# Fitting an antibody to 6-carboxy-5,6,7,8-tetrahydropterin synthase

How do you grip a surface where acids, bases and greasy side chains sit side by side? Covering the greasy parts sheds water, but any polar group buried along with them needs a new partner. That is our problem on the helices and loops of this site, on 6-carboxy-5,6,7,8-tetrahydropterin synthase from Robiginitomaculaceae.

Here is the target: MAAYLEIEKDFQFEAAHYFGHPDANDLFKHIHGHSFTGKVIVRGDAQSDKGWIRDLWKIETLVKEVVEPLDHSLLNNIEGLEQPALEQIAMWIFERLSLKLPGLICVEVGRPTCGERARYCVLPDSSVT

And here is our starting antibody Fv: VH: EVQLVESGGGLIQPGGSLRLSCAASGFNMGYRHMSWVRQAPGKGLEWVSVIFMSGSTGYADSVKGRFTISRDNSKNTLYLQMSSLRAEDTAVYYCARDLVTGSDYWGQGTMVTVSS VL: DIQMTQSPFTLSASVGDRVTITCRASQSITSYINWYQQKPGKAPKLLIYASDRLESGVPSRFSGSESGTDFTLTISSLQPEDFATYYCQQPDYYGTTFGQGTKVEIK

Here is the predicted structure of the unmutated complex.
Amino acid sequence: MAAYLEIEKDFQFEAAHYFGHPDANDLFKHIHGHSFTGKVIVRGDAQSDKGWIRDLWKIETLVKEVVEPLDHSLLNNIEGLEQPALEQIAMWIFERLSLKLPGLICVEVGRPTCGERARYCVLPDSSVT
Amino acid sequence: EVQLVESGGGLIQPGGSLRLSCAASGFNMGYRHMSWVRQAPGKGLEWVSVIFMSGSTGYADSVKGRFTISRDNSKNTLYLQMSSLRAEDTAVYYCARDLVTGSDYWGQGTMVTVSS
Amino acid sequence: DIQMTQSPFTLSASVGDRVTITCRASQSITSYINWYQQKPGKAPKLLIYASDRLESGVPSRFSGSESGTDFTLTISSLQPEDFATYYCQQPDYYGTTFGQGTKVEIK
Repeated sequence: MAAYLEIEKDFQFEAAHYFGHPDANDLFKHIHGHSFTGKVIVRGDAQSDKGWIRDLWKIETLVKEVVEPLDHSLLNNIEGLEQPALEQIAMWIFERLSLKLPGLICVEVGRPTCGERARYCVLPDSSVT
Repeated sequence: EVQLVESGGGLIQPGGSLRLSCAASGFNMGYRHMSWVRQAPGKGLEWVSVIFMSGSTGYADSVKGRFTISRDNSKNTLYLQMSSLRAEDTAVYYCARDLVTGSDYWGQGTMVTVSS
Repeated sequence: DIQMTQSPFTLSASVGDRVTITCRASQSITSYINWYQQKPGKAPKLLIYASDRLESGVPSRFSGSESGTDFTLTISSLQPEDFATYYCQQPDYYGTTFGQGTKVEIK
């Protein structure tokens, strides 16, 4: 069994959202603001460093760049988040990081005040080239 | 053994349509990002499109709105539907397995020629 | 869009020479890059990922580094099988970019 290392980087943002097509009579009931928290998990092989980033500032900067457009926004206006359930937000963040952040395995997004969290995780890559 | 085999290339007139296929073996395509990359004769590599594990897609600006990437995981096959073809789309089209860390396996390519 | 400019376009070298190829980003990026080798009539082959990590099976004479907007591929002692065209690549969700290529030829 090979040893590996994991690094987590926490993030947070404030945003509003709604689901479905809002009825004009109940529009304010459909729009909700939340504090969102989450984390990005990066895994690397301790010996070969394959897929691992050693530089935490790069992880932090990349996560900040991806999360920044979500902060202080109406999520439904963001391409790819027209239906912004927690799992969709996690997938959205994962995909925008996945080509830039070697070793990315998981993104978690939650709403602490609702006690809810969702994760989008890639199964460990057992396919060795 | 990982293999990617492209097919469906050929000669087509401008404005025409063509569908490329990439048959994969030795791995499960559904667990990978998959890409199309093209190379015009005598020129460099140009990324064309990606399909992510989730099924989300991305396209180069030069092909957006004209090309559609898709896959059928039950057949382990990637597709590129090309429409409104132009002379500048003439290239060898490669299928590539796109890992987070770069494209580790490529097919041998299929030639698309767009000419009157 | 980030442009990746490779230099030199063509490089003539002898077996045993140290070879350096540079790829420059048009602006500062927080990104890793990949390097590919391509021989005539063949598909590209991944050499270096994450700017400085060797892909499995790649000889240790190949190395990569980065400094600011400059990314470098070095071959410490050129071998006959290393005469090829080399490409850098900046992967990104919003648009992946390859450099123009550097052809390494026999002097």

Every structure and every change in binding comes from computation, not experiment. HC and LC mark the antibody's heavy and light chains, numbered sequentially, and residues without a prefix belong to the target. Each round makes two substitutions in the running best.

## Round 1: LC T30L and LC D92K

LC T30L with LC D92K leaves us with a far weaker predicted binder. LC T30, in CDR-L1, rests against T61 and L62, while LC D92, in CDR-L3, forms a salt bridge with K100. The variant has no reliable pose. Facing one lysine with another plausibly hurts, though the bulkier leucine may contribute.

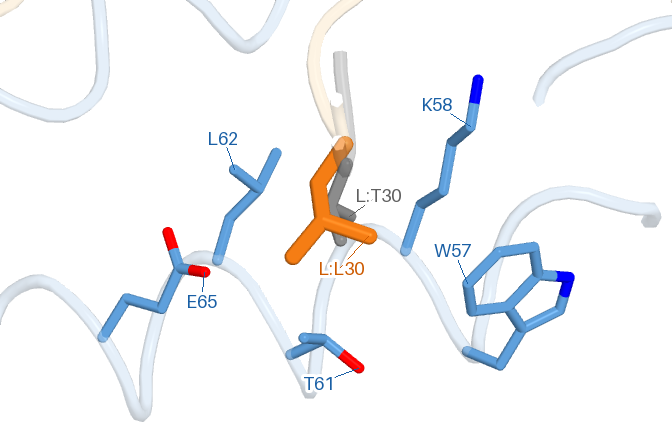
LC T30L near K58, T61 and L62, with the old side chain gray, the new one orange and the target's residues blue. The close-ups each come from a single predicted structure, whose polar contacts are dashed; some don't hold up in repeat predictions, and the text doesn't count them.

## Round 2: LC Y32G and LC D92S

When we apply LC Y32G and LC D92S, predicted binding weakens sharply. The LC Y32 ring in CDR-L1 lies against K58 and P102. Glycine has no side chain to offer, and serine has no charge for K100. Either loss could explain why the antibody finds no dependable position.

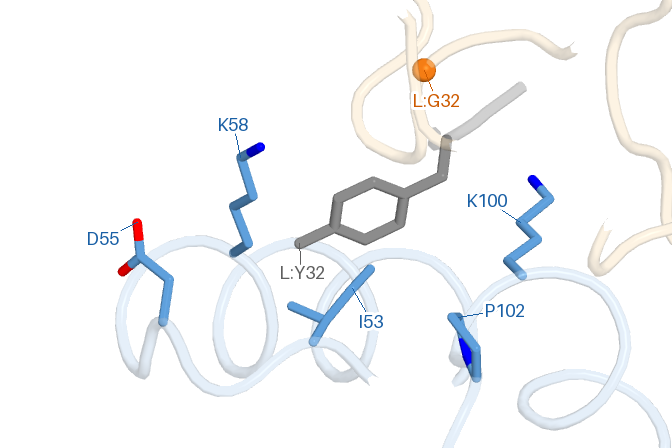
LC Y32G with D55, K58, K100 and P102.

## Round 3: LC R53N and LC Y93S

For this binder, LC R53N plus LC Y93S is predicted to hinder binding. LC R53, in CDR-L2, sits near R54, so removing its charge might relieve repulsion. But LC Y93, in CDR-L3, covers E95 and R96 and hydrogen-bonds to the latter, a reach serine probably lacks. The new pose is uncertain.

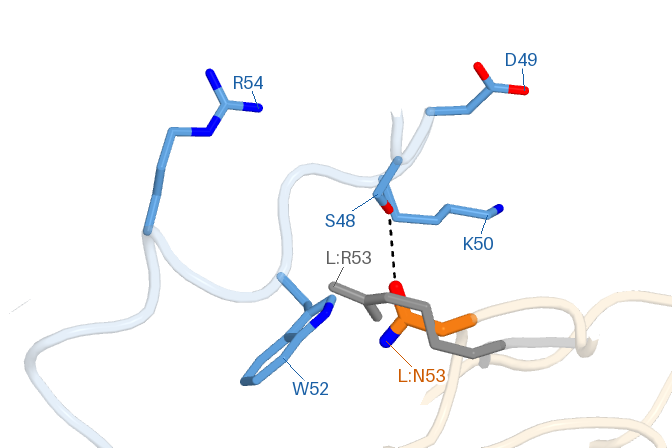
LC R53N with D49, K50, W52 and R54.

## Round 4: LC R53L and LC D92E

As for LC R53L and LC D92E, the antibody ends up binding worse in the model, with no trustworthy pose. Leucine removes the positive charge near R54, and glutamate keeps the negative one for K100. Perhaps the longer acid fits poorly, or the arginine is useful; we cannot separate the two.

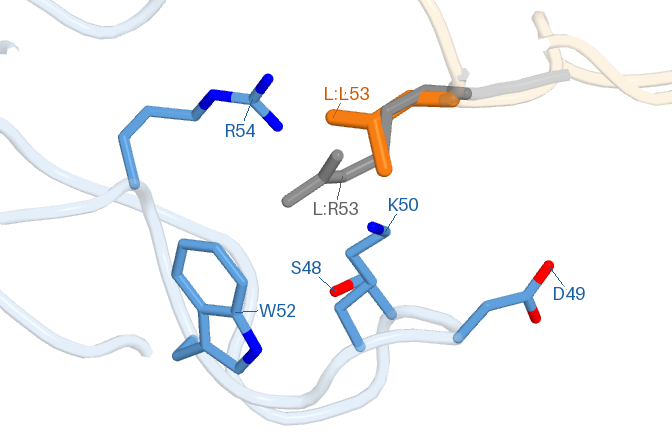
LC R53L with D49, K50, W52 and R54.

## Round 5: HC Y31V and HC M53Y

HC Y31V with HC M53Y gives a weaker predicted binder. HC Y31, in CDR-H1, has no lasting contact, and HC M53, in CDR-H2, only grazes F94, Y120 and V122. Such thin contacts don't explain the result, and the variant's placement is unresolved.

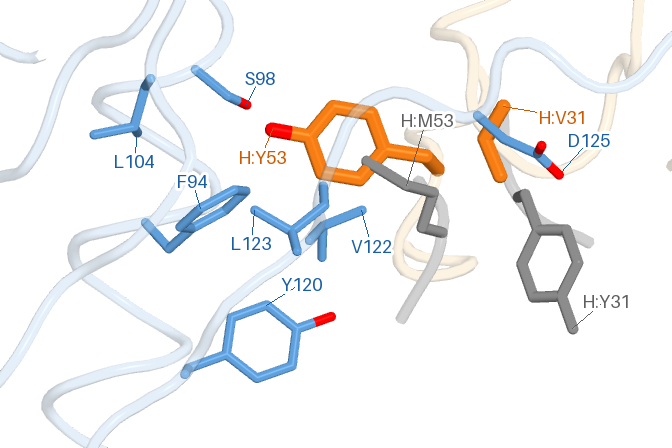
HC M53Y and HC Y31V with F94, Y120, V122 and D125.

## Round 6: HC S54V and LC Y32D

With HC S54V and LC Y32D applied, contact with the target should weaken. HC S54, in CDR-H2, hydrogen-bonds to E95, which valine's side chain cannot do. Aspartate might attract K58, but gives up the ring against P102. Both are plausible costs, although no convincing pose emerges.

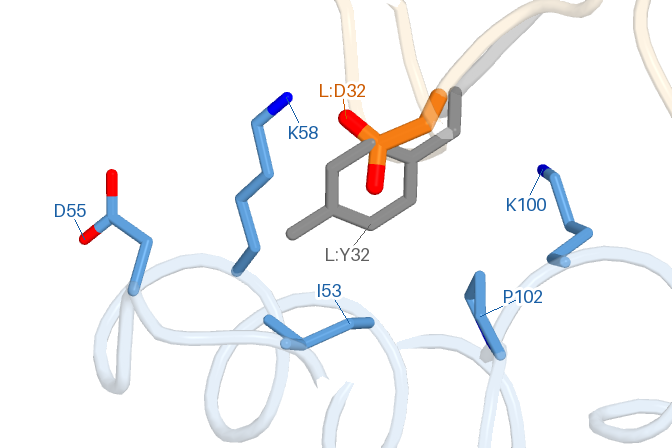
LC Y32D, laid onto the earlier design's pose, with D55, K58 and P102.

## Round 7: HC S54N and LC A50S

Here, HC S54N plus LC A50S is predicted to hinder binding severely. Asparagine can donate a hydrogen bond, but may be too long to replace serine at E95. In CDR-L2, serine adds a hydroxyl where LC A50 meets P102. Without a settled pose, either could be responsible.

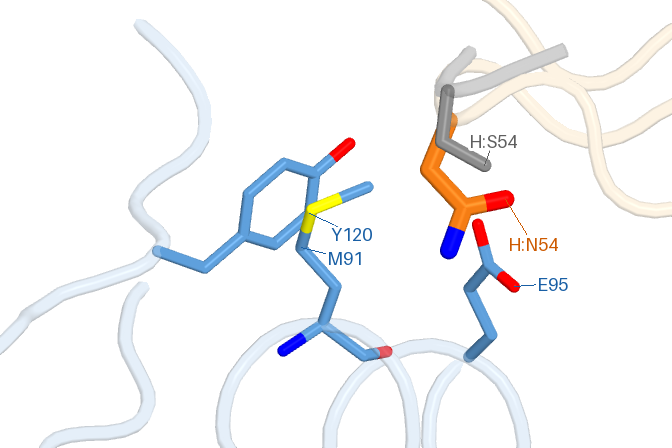
HC S54N, laid onto the earlier design's pose, with M91, E95 and Y120.

## Round 8: HC Y105D and LC Y94L

As for HC Y105D and LC Y94L, modelled binding ends up worse. HC Y105, in CDR-H3, makes no persistent contact, and LC Y94, in CDR-L3, merely brushes R96. The variant cannot be placed reliably, and the old contacts offer little explanation.

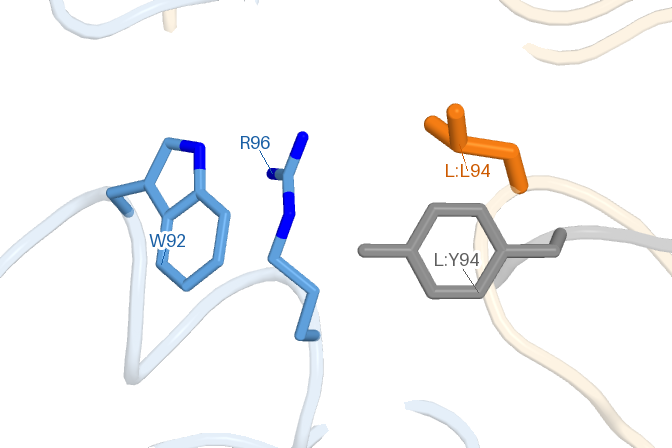
LC Y94L with W92 and R96.

## Round 9: HC S54I and LC Y93Q

HC S54I with LC Y93Q leaves a weaker predicted binder, again without a firm pose. Isoleucine cannot hydrogen-bond to E95, and glutamine lacks the flat ring that covers E95 and R96. We still have our starting design as the running best.

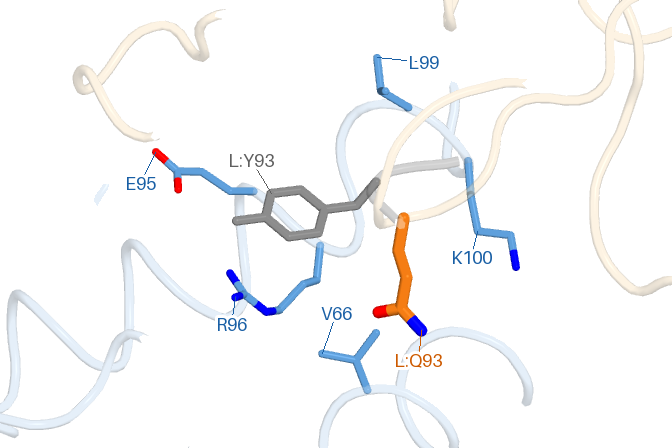
LC Y93Q, laid onto the earlier design's pose, with E95, R96 and K100.

## Round 10: HC S56N and LC A50S

When we apply HC S56N and LC A50S, contact with the target should strengthen. HC S56, in CDR-H2, has no regular partner, whereas asparagine reaches E95, leaning on it and forming a hydrogen bond. LC S50 touches P102 more lightly than alanine does. Elsewhere, HC L99 meets the target's L99, and LC R53 settles against R54.

An extra donor for the glutamate is an attractive explanation, though unproven. Since LC A50S is tolerated here, suspicion for round 7 shifts toward HC S54N. We carry both new substitutions forward.

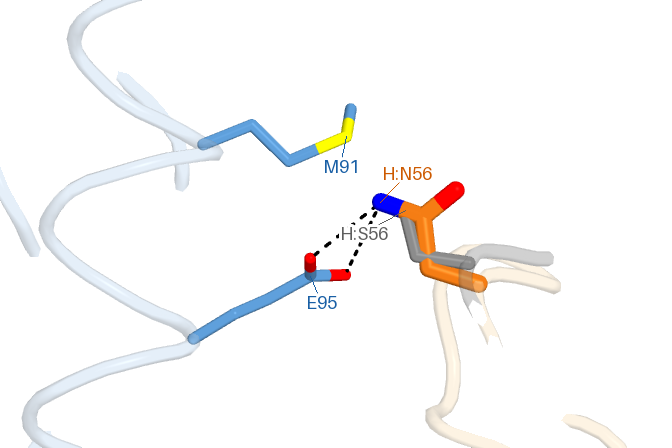
HC S56N with M91 and E95.

## Round 11: HC R32Y and LC P91N

For this binder, HC R32Y plus LC P91N is expected to hinder binding. HC R32, in CDR-H1, by now only skims D125 and V128, and tyrosine finds no stable contact. In CDR-L3, asparagine keeps proline's packing on L99 and adds a hydrogen bond to its backbone. So the contacts don't explain the decline; perhaps the loop needs proline's rigidity.

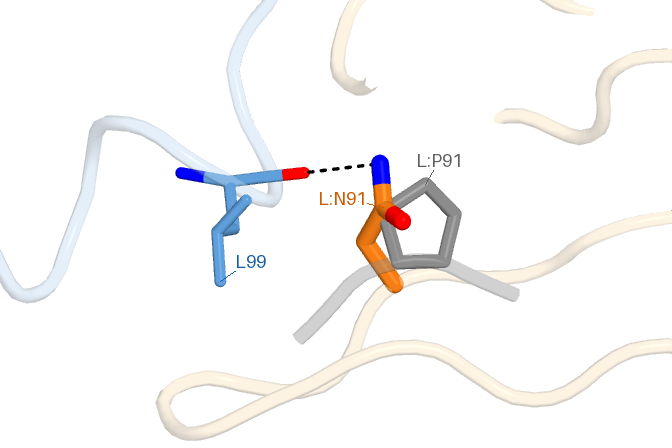
LC P91N with L99.

## Round 12: HC D98L and HC V100N

As for HC D98L and HC V100N, both in CDR-H3, the antibody ends up binding better in the model. Leucine lightly touches L99, where aspartate has no steady partner. HC V100 lies against L99, K100 and P102; asparagine keeps P102 and hydrogen-bonds to the G103 backbone.

The neighbors rearrange too. HC T101 now meets L99, K100 and L101, while HC H33 and HC L99 leave the target's L99, and LC R53 leaves R54. An amide plausibly suits this loop's exposed backbone, and shedding an acid beside a leucine may also help. Both substitutions join the running best.

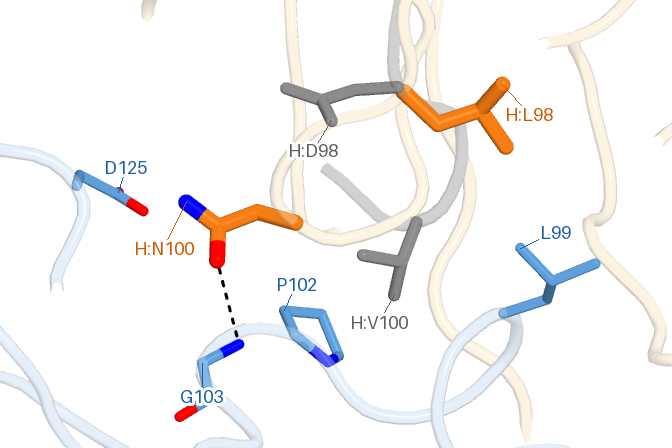
HC V100N and HC D98L, with the old binder laid onto the new pose, beside L99, P102 and G103.

## Round 13: HC R32Y and LC S31P

HC R32Y with LC S31P gives a stronger predicted binder. HC R32 has regained a salt bridge with D125 that it made at the start, and tyrosine trades this for a glancing touch. However, HC N28 gains a backbone hydrogen bond to D125, and HC Y31 settles on P124 and D125.

In CDR-L1, proline keeps serine's backbone hydrogen bond to K58 and adds packing on W57 and K58, perhaps also stiffening the loop. A few contacts go, including the bond from HC N100 to G103. We keep both substitutions. Notice that HC R32Y has now accompanied both a loss and a gain, so context matters.

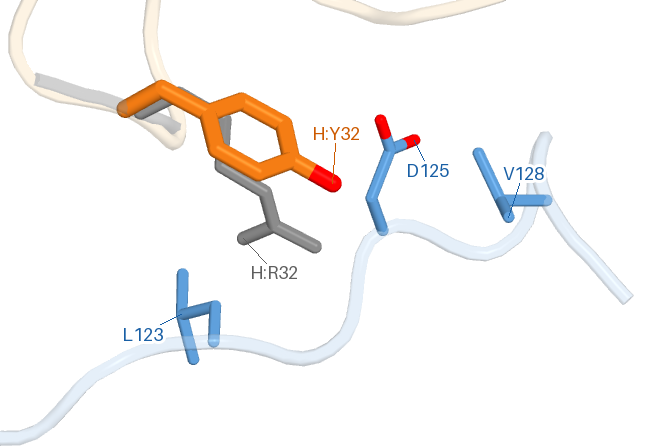
HC R32Y with L123, D125 and V128.

## Round 14: HC L99N and LC Y93F

When HC L99N and LC Y93F are applied, predicted binding weakens greatly. HC L99, in CDR-H3, now rests on V122, and asparagine loses that hydrophobic contact. Phenylalanine covers E95 and R96 just as tyrosine does. HC N28 and HC Y31 also lose their holds on D125 and P124, respectively. The leucine looks like the larger loss, but we cannot rule out the missing hydroxyl.

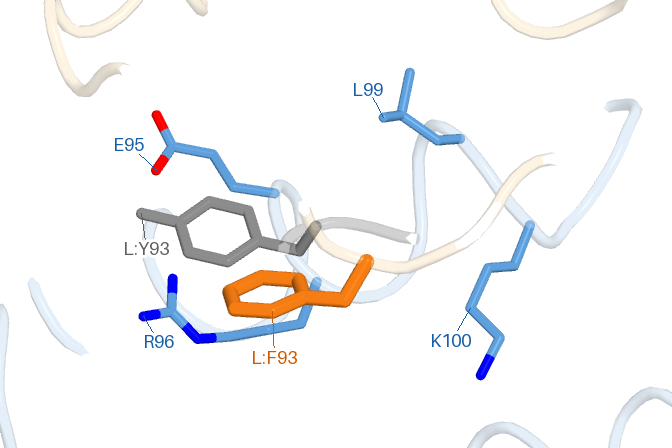
LC Y93F with E95, R96, L99 and K100.

## Round 15: LC P31S and LC Y94T

In this design, LC P31S plus LC Y94T is predicted to hinder binding. Serine retains the backbone bond to K58 but loses proline's packing on W57 and K58. LC Y94 by now lies against R96 and hydrogen-bonds to it, while threonine makes no lasting contact. Hydrogen bonds shift elsewhere too, so several losses could contribute.

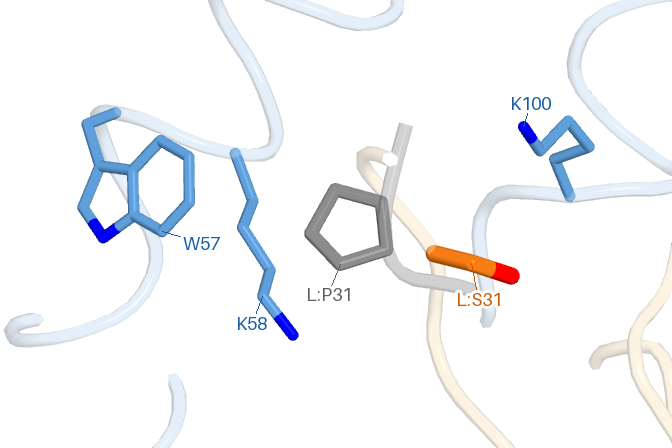
LC P31S with W57, K58 and K100.

## Round 16: HC M53I and LC Y94T

As for HC M53I and LC Y94T, predicted binding ends up about as good as before. Isoleucine packs against V122 as methionine does, threonine again gives up R96, and LC P91 picks up K100. Unless isoleucine is compensating, LC Y94 is dispensable, which points to the lost proline in round 15. The running best stays unchanged.

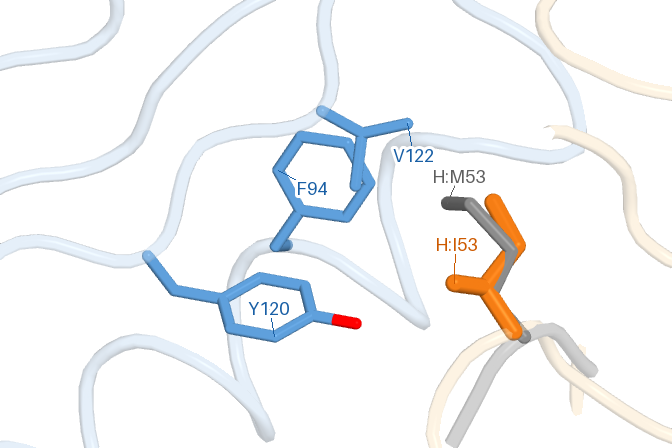
HC M53I with F94, Y120 and V122.

## What this target wants

Our overall best comes from round 13. It carries HC R32Y, HC S56N, HC D98L, HC V100N, LC S31P and LC A50S, and is predicted to bind far better than the start, with a confidently modelled interface.

Here is its sequence: VH: EVQLVESGGGLIQPGGSLRLSCAASGFNMGYYHMSWVRQAPGKGLEWVSVIFMSGNTGYADSVKGRFTISRDNSKNTLYLQMSSLRAEDTAVYYCARLLNTGSDYWGQGTMVTVSS VL: DIQMTQSPFTLSASVGDRVTITCRASQSITPYINWYQQKPGKAPKLLIYSSDRLESGVPSRFSGSESGTDFTLTISSLQPEDFATYYCQQPDYYGTTFGQGTKVEIK

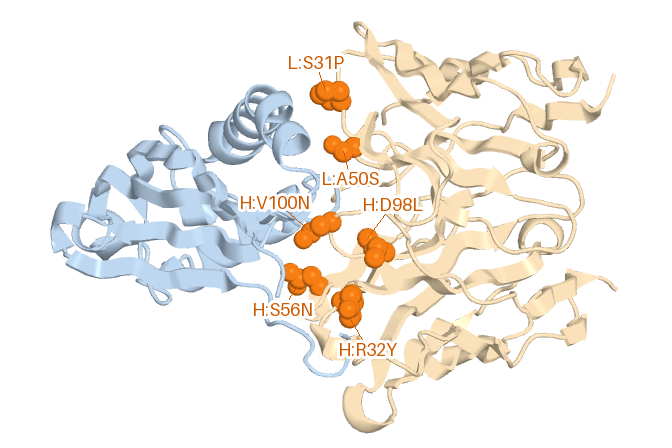
The final complex, with the target pale blue, the binder pale orange and side chains that differ from the start as orange spheres.

Because substitutions come in pairs, the lessons for single positions are inferences. The predictions favor polar partners of the right reach: HC S54 and HC N56 for E95, LC D92 for K100, and an amide at HC 100 for the loop backbone around L104. LC S50 ends up hydrogen-bonding to K58, and LC R53 forms a salt bridge with D55.

They also favor rings against the target's helices: proline at LC 31 on W57 and K58, tyrosine at LC 32 between K58 and P102, and tyrosine at LC 93 over E95 and R96. Hydrophobic side chains suit the rest, with HC F52, HC L98 and LC P91 around L99, and HC L99 and methionine or isoleucine at HC 53 on V122.

The predictions argue against stripping away those rings, enlarging HC S54, altering the acid at LC 92, or making HC 99 polar. And they caution us to judge a contact in context, since a design can gain a hydrogen bond and fare worse, or give up a salt bridge and improve.